The starting design was a 123-residue nanobody, modelled against the RCK N-terminal domain of the potassium uptake protein TrkA from Halomonas elongata. The structures and binding changes described here are computational predictions, not laboratory observations.

Target: FRRVVIVGGGNIGERLAEHLEHSHQVKIVEHNLERCTQLSERLDRTVVLHGSATSKRLLEEENIEDCDIFCALTNDDEVNIMSSMLAKRMGAKKVLTLINNAAYVDLVQGGEIDIAI

Starting nanobody: EVQLLESGGGEVQPGGSLRLSCAASGFTFSESAMSWYRQAPGKQREWVSTIYYNGRTLYAESVKGRFTISRDNAKNTLYLQMSSLRAEDTAVYYCAKRPVAVAGSTRRFLGYWGQGTLVTVKP

Here is the predicted structure of the unmutated complex.
Amino acid sequence: FRRVVIVGGGNIGERLAEHLEHSHQVKIVEHNLERCTQLSERLDRTVVLHGSATSKRLLEEENIEDCDIFCALTNDDEVNIMSSMLAKRMGAKKVLTLINNAAYVDLVQGGEIDIAI
Amino acid sequence: EVQLLESGGGEVQPGGSLRLSCAASGFTFSESAMSWYRQAPGKQREWVSTIYYNGRTLYAESVKGRFTISRDNAKNTLYLQMSSLRAEDTAVYYCAKRPVAVAGSTRRFLGYWGQGTLVTVKP
């Protein structure tokens, strides 16, 4: 019913997946393999993917065009913005992007990307 | 290898209480999310409750306020305290743990399950 992709397996991403994984189809993309292993053990239903969220190939393989909500929640604003723009272009319905540097907010204003600070 | 053994089921009157236990071995229990599921005759297995490594809990709407999941990491044991039991709670209850699966995991959830313990709430 609702497909959610989360970029970043840090504490924010893990906590969000905990809250959603029993009511939504949740995937997390995490680049650090050791963190992926920990997430897989700590979460119940969330699919844990090892890879780069800025990889078009990975997003195609995971059918991002069918994604209802895409959440970019890493500590890296550029990764968050880039992966969000790519996901939106590929057909993700709603995109939430964490931006720590307020200067970047103006770059993404007016799109269908919702910003969280 | 992962082993999960449920116990504590039985017959109870409506409004009664039972406590289920699940003895776990073969994995790092304290780092794992643990769940209860149940299956009534002729129905699909349904999720009941999950407890995470940090103690956070979630419940299906049908059991909120009546069931309490807990864990004892020193004893590697998962619990489900059931109160205000109803006829619709009659089912086989299963303790569950997902396998650790990383990288290229495009498969559906594959879980470890106990053999189950029968809870019967008399009409």

Numbering runs sequentially along each chain, without an antibody scheme. The nanobody sat around the end of a target helix and the following loop, from Ser40 to Thr46. CDR1 met target Glu41 through Asp44, CDR2 reached across to the helix carrying Glu18 and Glu21, and CDR3 lay near Ser40. Framework residues Tyr37 and Trp47 hydrogen-bonded to target Arg45 and His22, respectively.

Round 1 tried A33K+Y53W, which was predicted to impair binding. Binder Ala33 had made a backbone hydrogen bond with target Glu41 and rested on Leu43, while binder Tyr53 hydrogen-bonded to target Arg42. Larger side chains may have crowded these sites, but the variant could not be placed reliably.

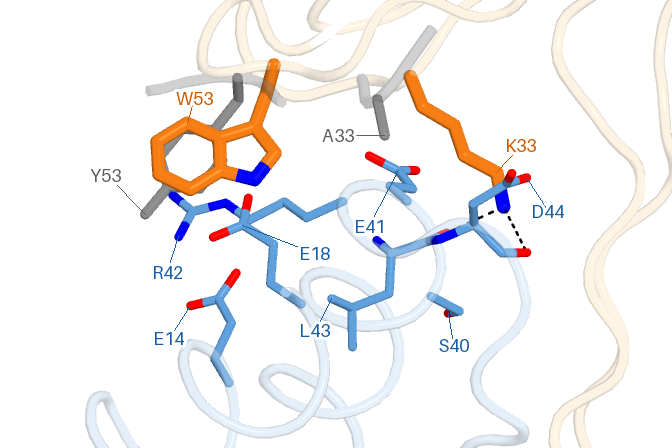
A33K+Y53W near target Glu41, Arg42 and Leu43, with old side chains gray, new ones orange and target residues blue. Dashes in these pictures mark polar contacts in a single prediction; some don't hold up in repeat predictions, and the text doesn't count them.

In round 2, Y52R was inferior by the score. Binder Tyr52 had lain against target Glu18, hydrogen-bonding to its backbone and to Glu21. Arginine might seem suited to those acids, but it gave no dependable pose, suggesting that charge cannot replace the ring's fit.

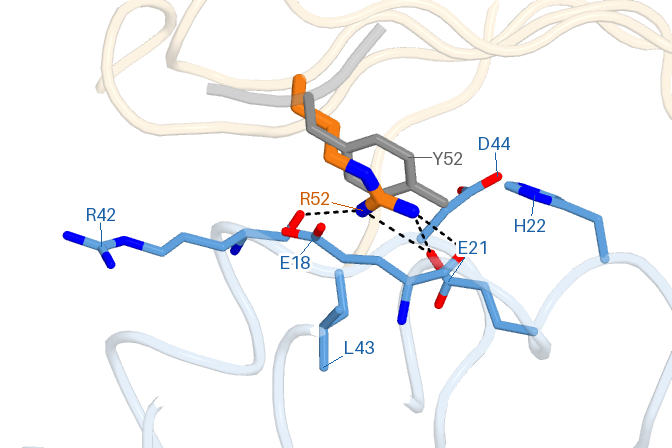
Y52R beside target Glu18, Glu21 and His22.

The predicted effect of A33Q+T50R in round 3 was negative. Binder Thr50 had hydrogen-bonded to target His22 and Asp44, and binder Ala33 had sat against target Leu43. The new arrangement was uncertain, though either site may lack room for a long side chain.

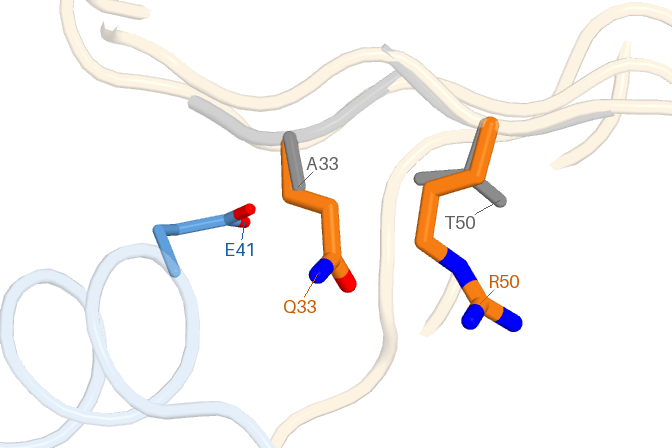
A33Q+T50R near target Glu41, with the old binder overlaid on the new pose.

Round 4 brought R108E, which was predicted to improve binding. Neither residue at this CDR3 position kept a contact with the target, so the contacts do not explain the gain. An effect on overall charge or loop shape is possible. This variant became the best design so far.

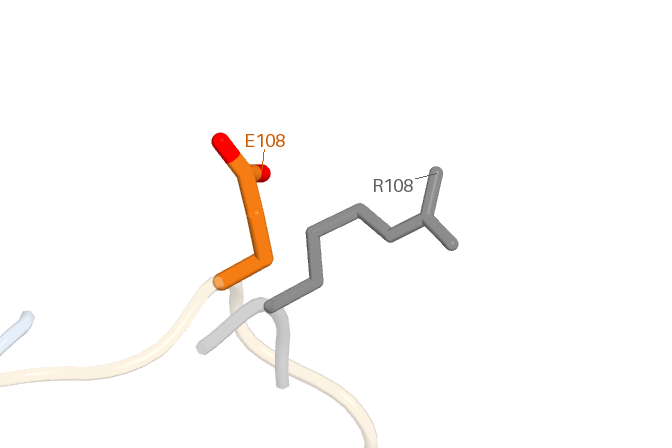
R108E, with no target residue close enough to draw.

Y52N+T106I, in round 5, was far inferior to that design by the score. Asparagine is probably too short to reproduce binder Tyr52's packing against target Glu18 and Leu43, whereas binder Thr106 had only grazed target Val47. No clear pose emerged, and the two effects cannot be separated.

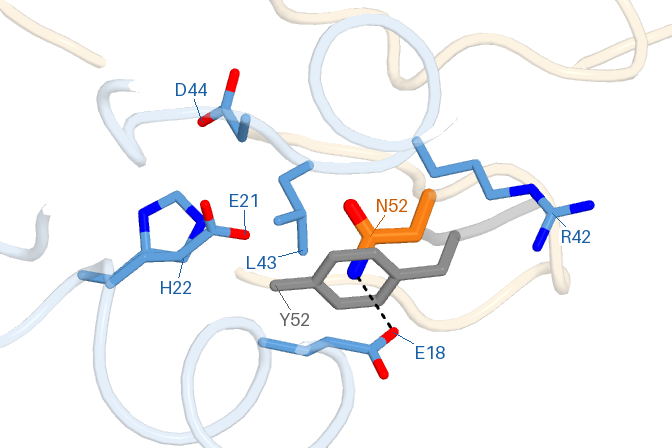
Y52N among target Glu18, Glu21 and Leu43.

Round 6 tested P99T, predicted to be harmful. Binder Pro99 had only brushed target Ser40, and the new pose was unresolved, so contacts say little about why.

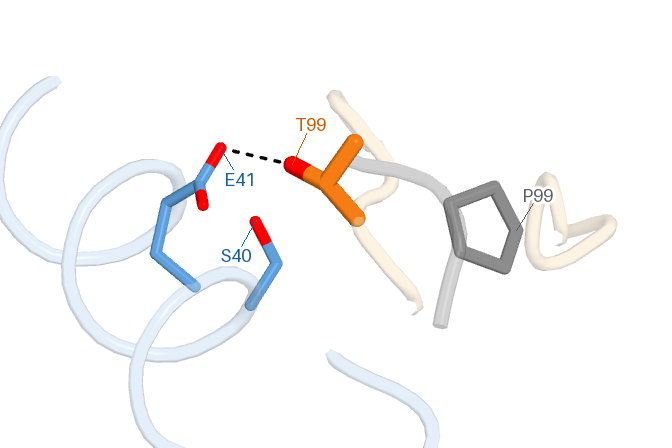
P99T beside target Ser40 and Glu41.

In round 7, V100P+A101S was predicted to be harmless, though no help. Binder Pro100 lost valine's packing against target Glu41, and binder Ser101 traded a backbone hydrogen bond to target Ser40 for a bond to Thr46's backbone and contact with Val47. Binder Lys97 gained a salt bridge to target Glu41. Gains and losses apparently cancelled, and the pair was not kept.

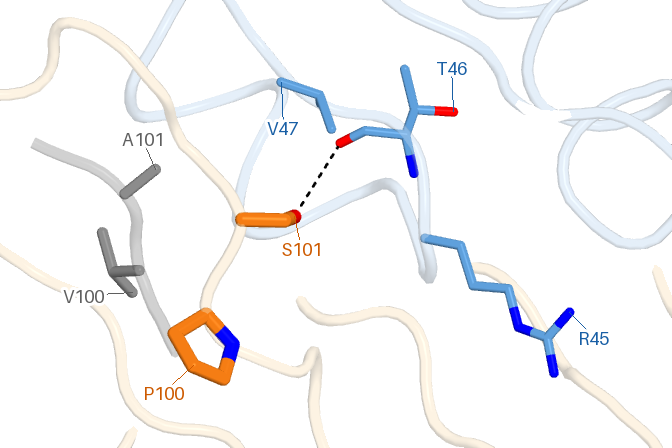
V100P+A101S near target Arg45, Thr46 and Val47, with the old binder overlaid on the new pose.

Round 8 combined Y52T+R98H, and the predicted effect was strongly negative. Besides Tyr52, the binder gave up Arg98, which had hydrogen-bonded to the backbone of target Ser40 and Thr46 and lain against Asp44. Without a trustworthy pose, either loss could be responsible.

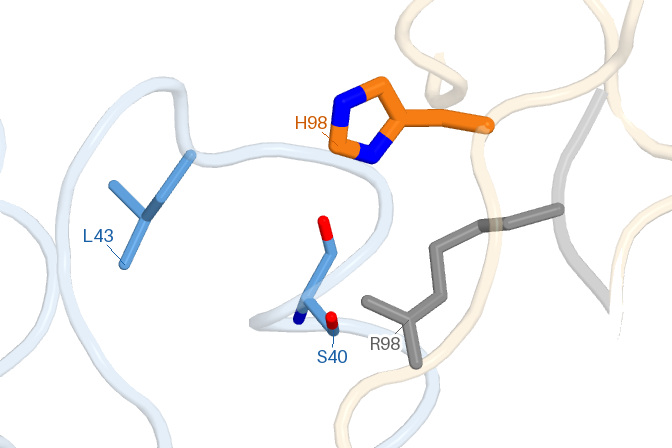
R98H near target Ser40 and Leu43, with the old binder overlaid on the new pose.

R98H+F109P came out about level by the score in round 9. Binder His98 bonded to the backbone of target Asp44 and packed against Asp44 and Arg45, perhaps replacing what arginine had supplied. Binder Pro109 skimmed target Val47, where phenylalanine had made no lasting contact. Neither change was carried forward.

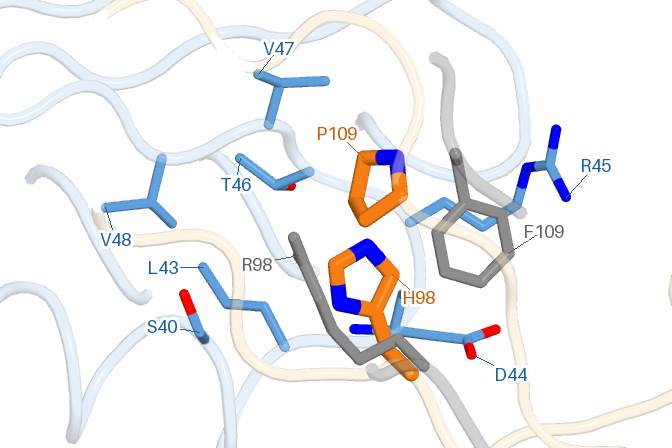
R98H+F109P beside target Asp44, Arg45 and Val47.

Round 10, Y52L+R98H, was predicted to impair binding severely. Leucine keeps some hydrophobic bulk but lacks the hydroxyl that tyrosine offered near target Glu18 and Glu21. Binder Arg98's bonds went too, and the resulting pose was uncertain.

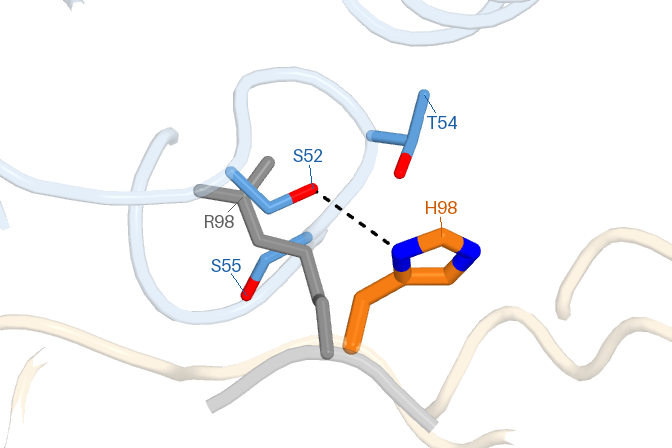
R98H with target Ser52, Thr54 and Ser55, the old binder overlaid on the new pose.

In round 11, Y53D was predicted to be very harmful. Binder Tyr53 had both packed against target Arg42 and hydrogen-bonded to it. Aspartate could in principle pair with arginine, but no convincing pose appeared, suggesting that tyrosine's reach and flat surface matter more than charge.

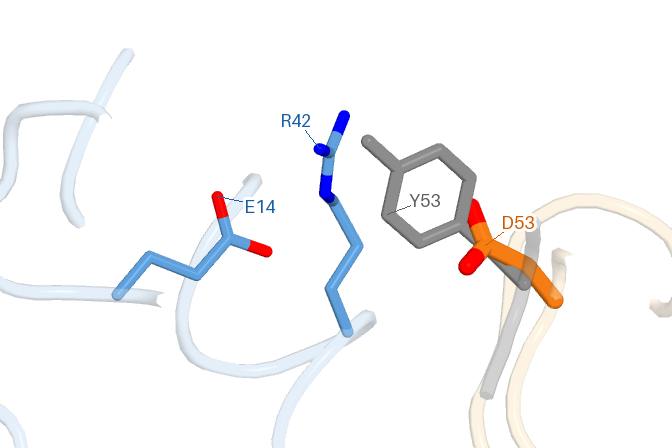
Y53D near target Glu14 and Arg42.

Y53W+A101S followed in round 12 and was inferior by the score. Tryptophan stays aromatic but lacks tyrosine's hydroxyl, which may have cost the bond to target Arg42. Binder Ala101 had bonded through its backbone to target Ser40, and the model was too unsure to show whether that survived.

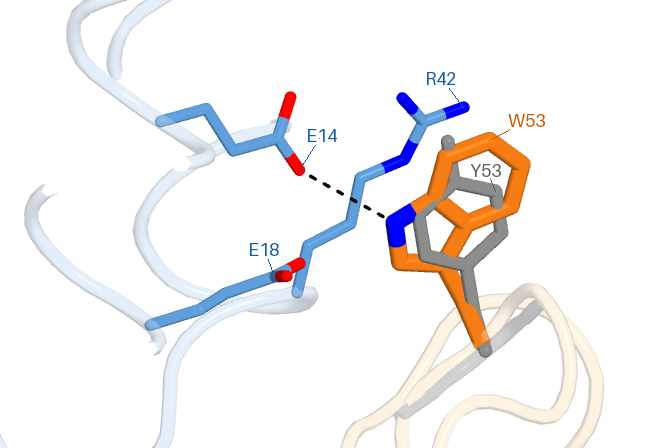
Y53W near target Glu14, Glu18 and Arg42.

Round 13 introduced E31W+L58N, with a large negative predicted effect. Binder Glu31 had formed a salt bridge with target Arg42, while binder Leu58 hardly reached target Glu18. Losing the bridge is a plausible cause, but neither change was tested alone and the new contacts were unclear.

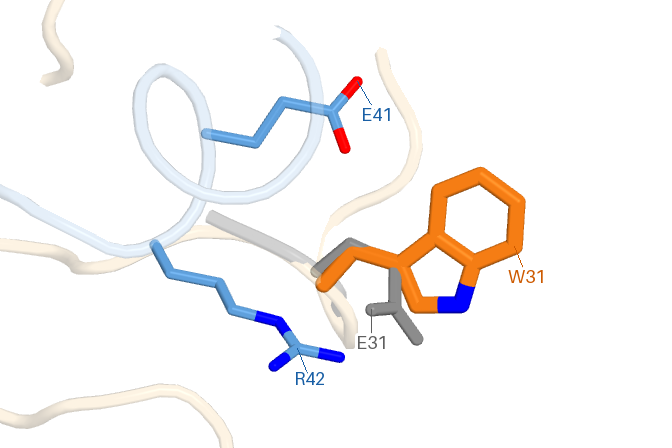
E31W beside target Glu41 and Arg42.

In round 14, S32K+T106Y was probably inferior by the score. Binder Lys32 and Tyr106 turned glancing contacts into packing against target Glu41 and Val47, respectively. However, binder Glu31 lost its bridge to target Arg42 and sat near the like-charged Glu41, while binder Arg98 let go of target Ser40. Those costs may have outweighed the added packing.

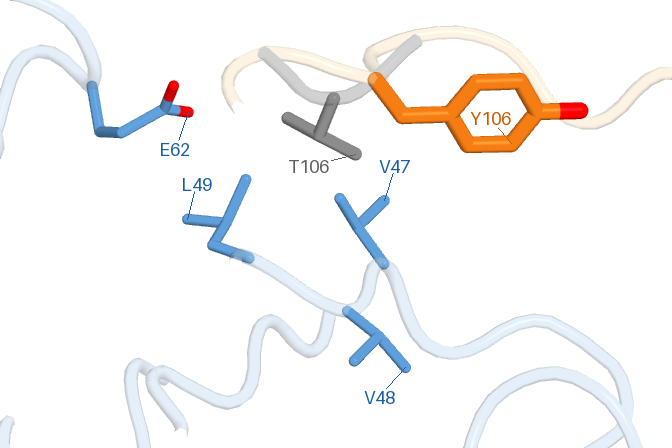
T106Y near target Val47, Val48, Leu49 and Glu62.

Round 15 tested R98H alone, and it was predicted to impair binding greatly. Arginine's bonds to the backbone of target Ser40 and Thr46 gave way to an ill-defined pose. Histidine's shorter reach may be the problem, although round 9 suggests that a proline at binder position 109 lets the loop accommodate it.

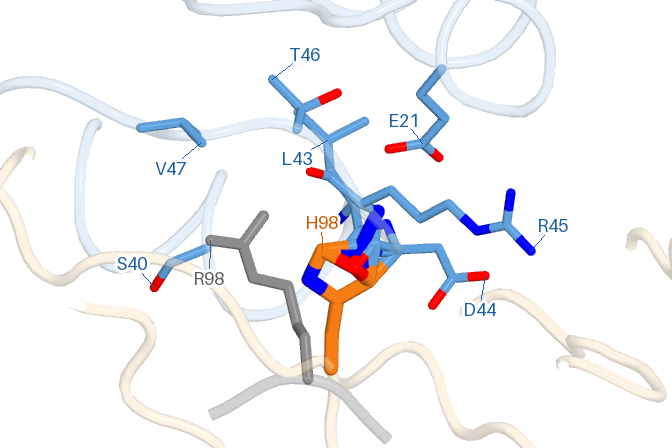
R98H among target Ser40, Asp44 and Thr46.

R56D+T106I, in round 16, was far inferior by the score. Binder Arg56 had formed a salt bridge with target Glu18 despite lying near Arg15, and aspartate could repel that glutamate. The pose was unreliable, however, and replacing binder Thr106 beside target Val47 may also have contributed.

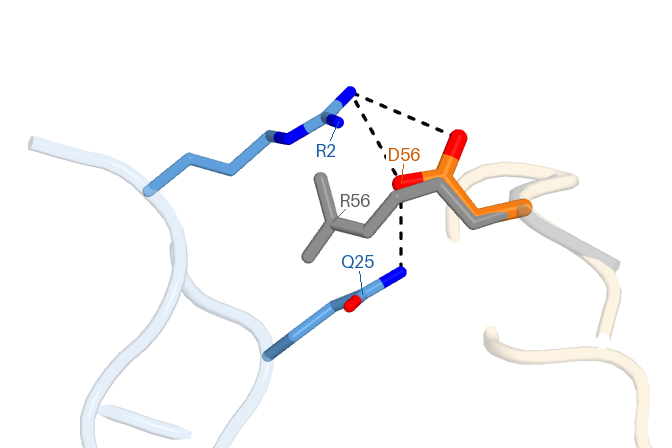
R56D with target Arg2 and Gln25, the old binder overlaid on the new pose.

For Y52K in round 17, the predicted effect was strongly negative. Lysine found no settled arrangement to replace tyrosine's contacts with target Glu18, Glu21 and Leu43. Every variant at this position fared worse, consistent with a site that needs both ring and hydroxyl.

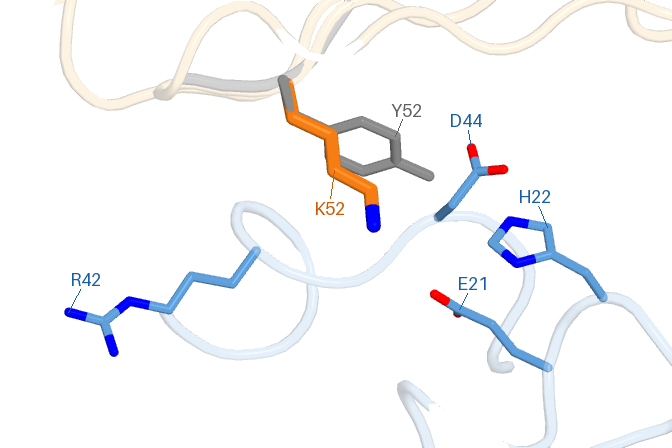
Y52K near target Glu21, His22, Arg42 and Asp44, with the old binder overlaid on the new pose.

Round 18 paired V100P+S105T and was predicted to improve binding greatly. Binder Ser105 had had no regular partner, but Thr105 packed against target Leu49 and hydrogen-bonded to the backbone of His50. Its neighbor Thr106 gained a backbone-to-backbone bond with target Val48. Binder Pro100 eased away from target Glu41, which gained a salt bridge with binder Lys97, while binder Ala101 lost its bond to target Ser40.

Threonine favors an extended backbone and may have helped CDR3 line up along the target strand, though neither change was isolated. Both joined R108E in the best design so far.

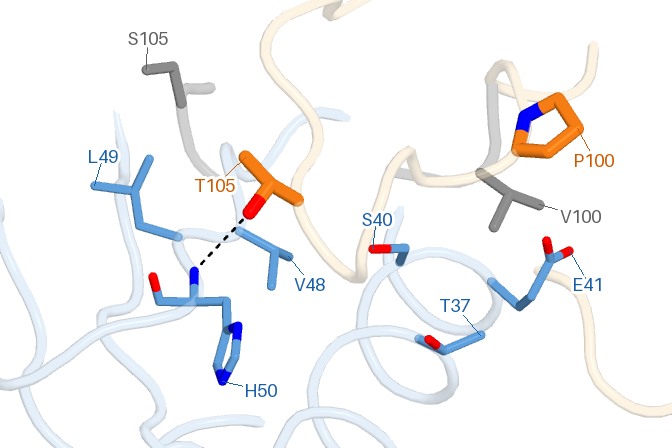
V100P+S105T beside target Glu41, Val48, Leu49 and His50.

In round 19, S35N+P99K was predicted to be helpful. Binder Asn35 kept serine's hydrogen bond to target Asp44 and added packing, perhaps filling the space better, although binder Thr50 lost its own bond to that aspartate. Binder Lys99, like the proline before it, had no stable target contact. It may have relaxed the loop, since binder Ala101 regained its bond to target Ser40, but the credit belongs to the pair. Both were kept.

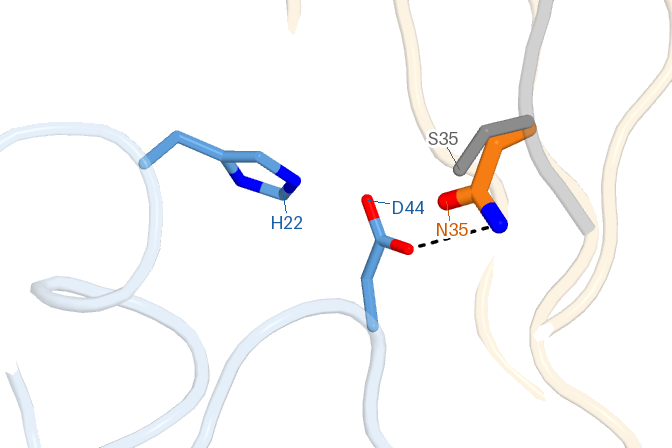
S35N beside target His22 and Asp44.

The best design overall carried S35N+P99K+V100P+S105T+R108E. It was far superior to the start by the score, with moderate confidence in its predicted interface.

Final nanobody: EVQLLESGGGEVQPGGSLRLSCAASGFTFSESAMNWYRQAPGKQREWVSTIYYNGRTLYAESVKGRFTISRDNAKNTLYLQMSSLRAEDTAVYYCAKRKPAVAGTTREFLGYWGQGTLVTVKP

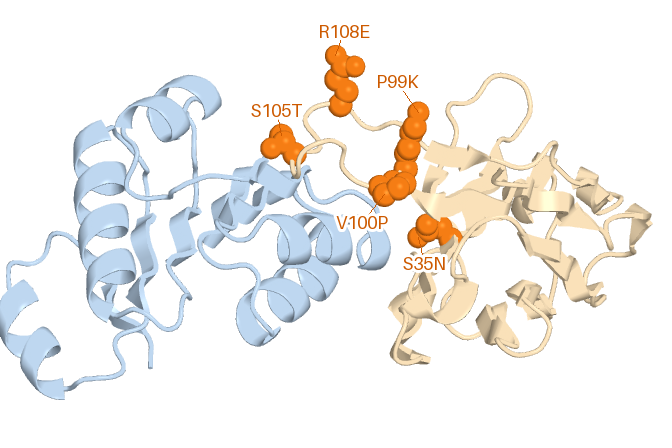
The final complex, with the target pale blue, the binder pale orange and side chains that differ from the start as orange spheres.

Against this target, the predictions favor a binder that surrounds the Ser40 to Thr46 segment with well-fitted polar groups. Target Arg42 pairs with binder Glu31 and Tyr53, target Glu41 with binder Lys97, and target Asp44 with binder Asn35 and Tyr37, while the binder's long Arg98 reaches the segment's backbone. On the neighboring helix, target Glu18 suits tyrosine at binder position 52 and arginine at 56. The predictions also favor a CDR3 that follows the target strand from Val48 to His50, as it did with Pro100 and Thr105 together, and that carries glutamate at 108.

They argue against replacing either CDR2 tyrosine, even with a complementary charge, and against putting histidine at binder position 98 on its own. More tentatively, since those changes came in pairs, they favor keeping binder positions 33 and 50 small and preserving the salt bridges from 31 and 56.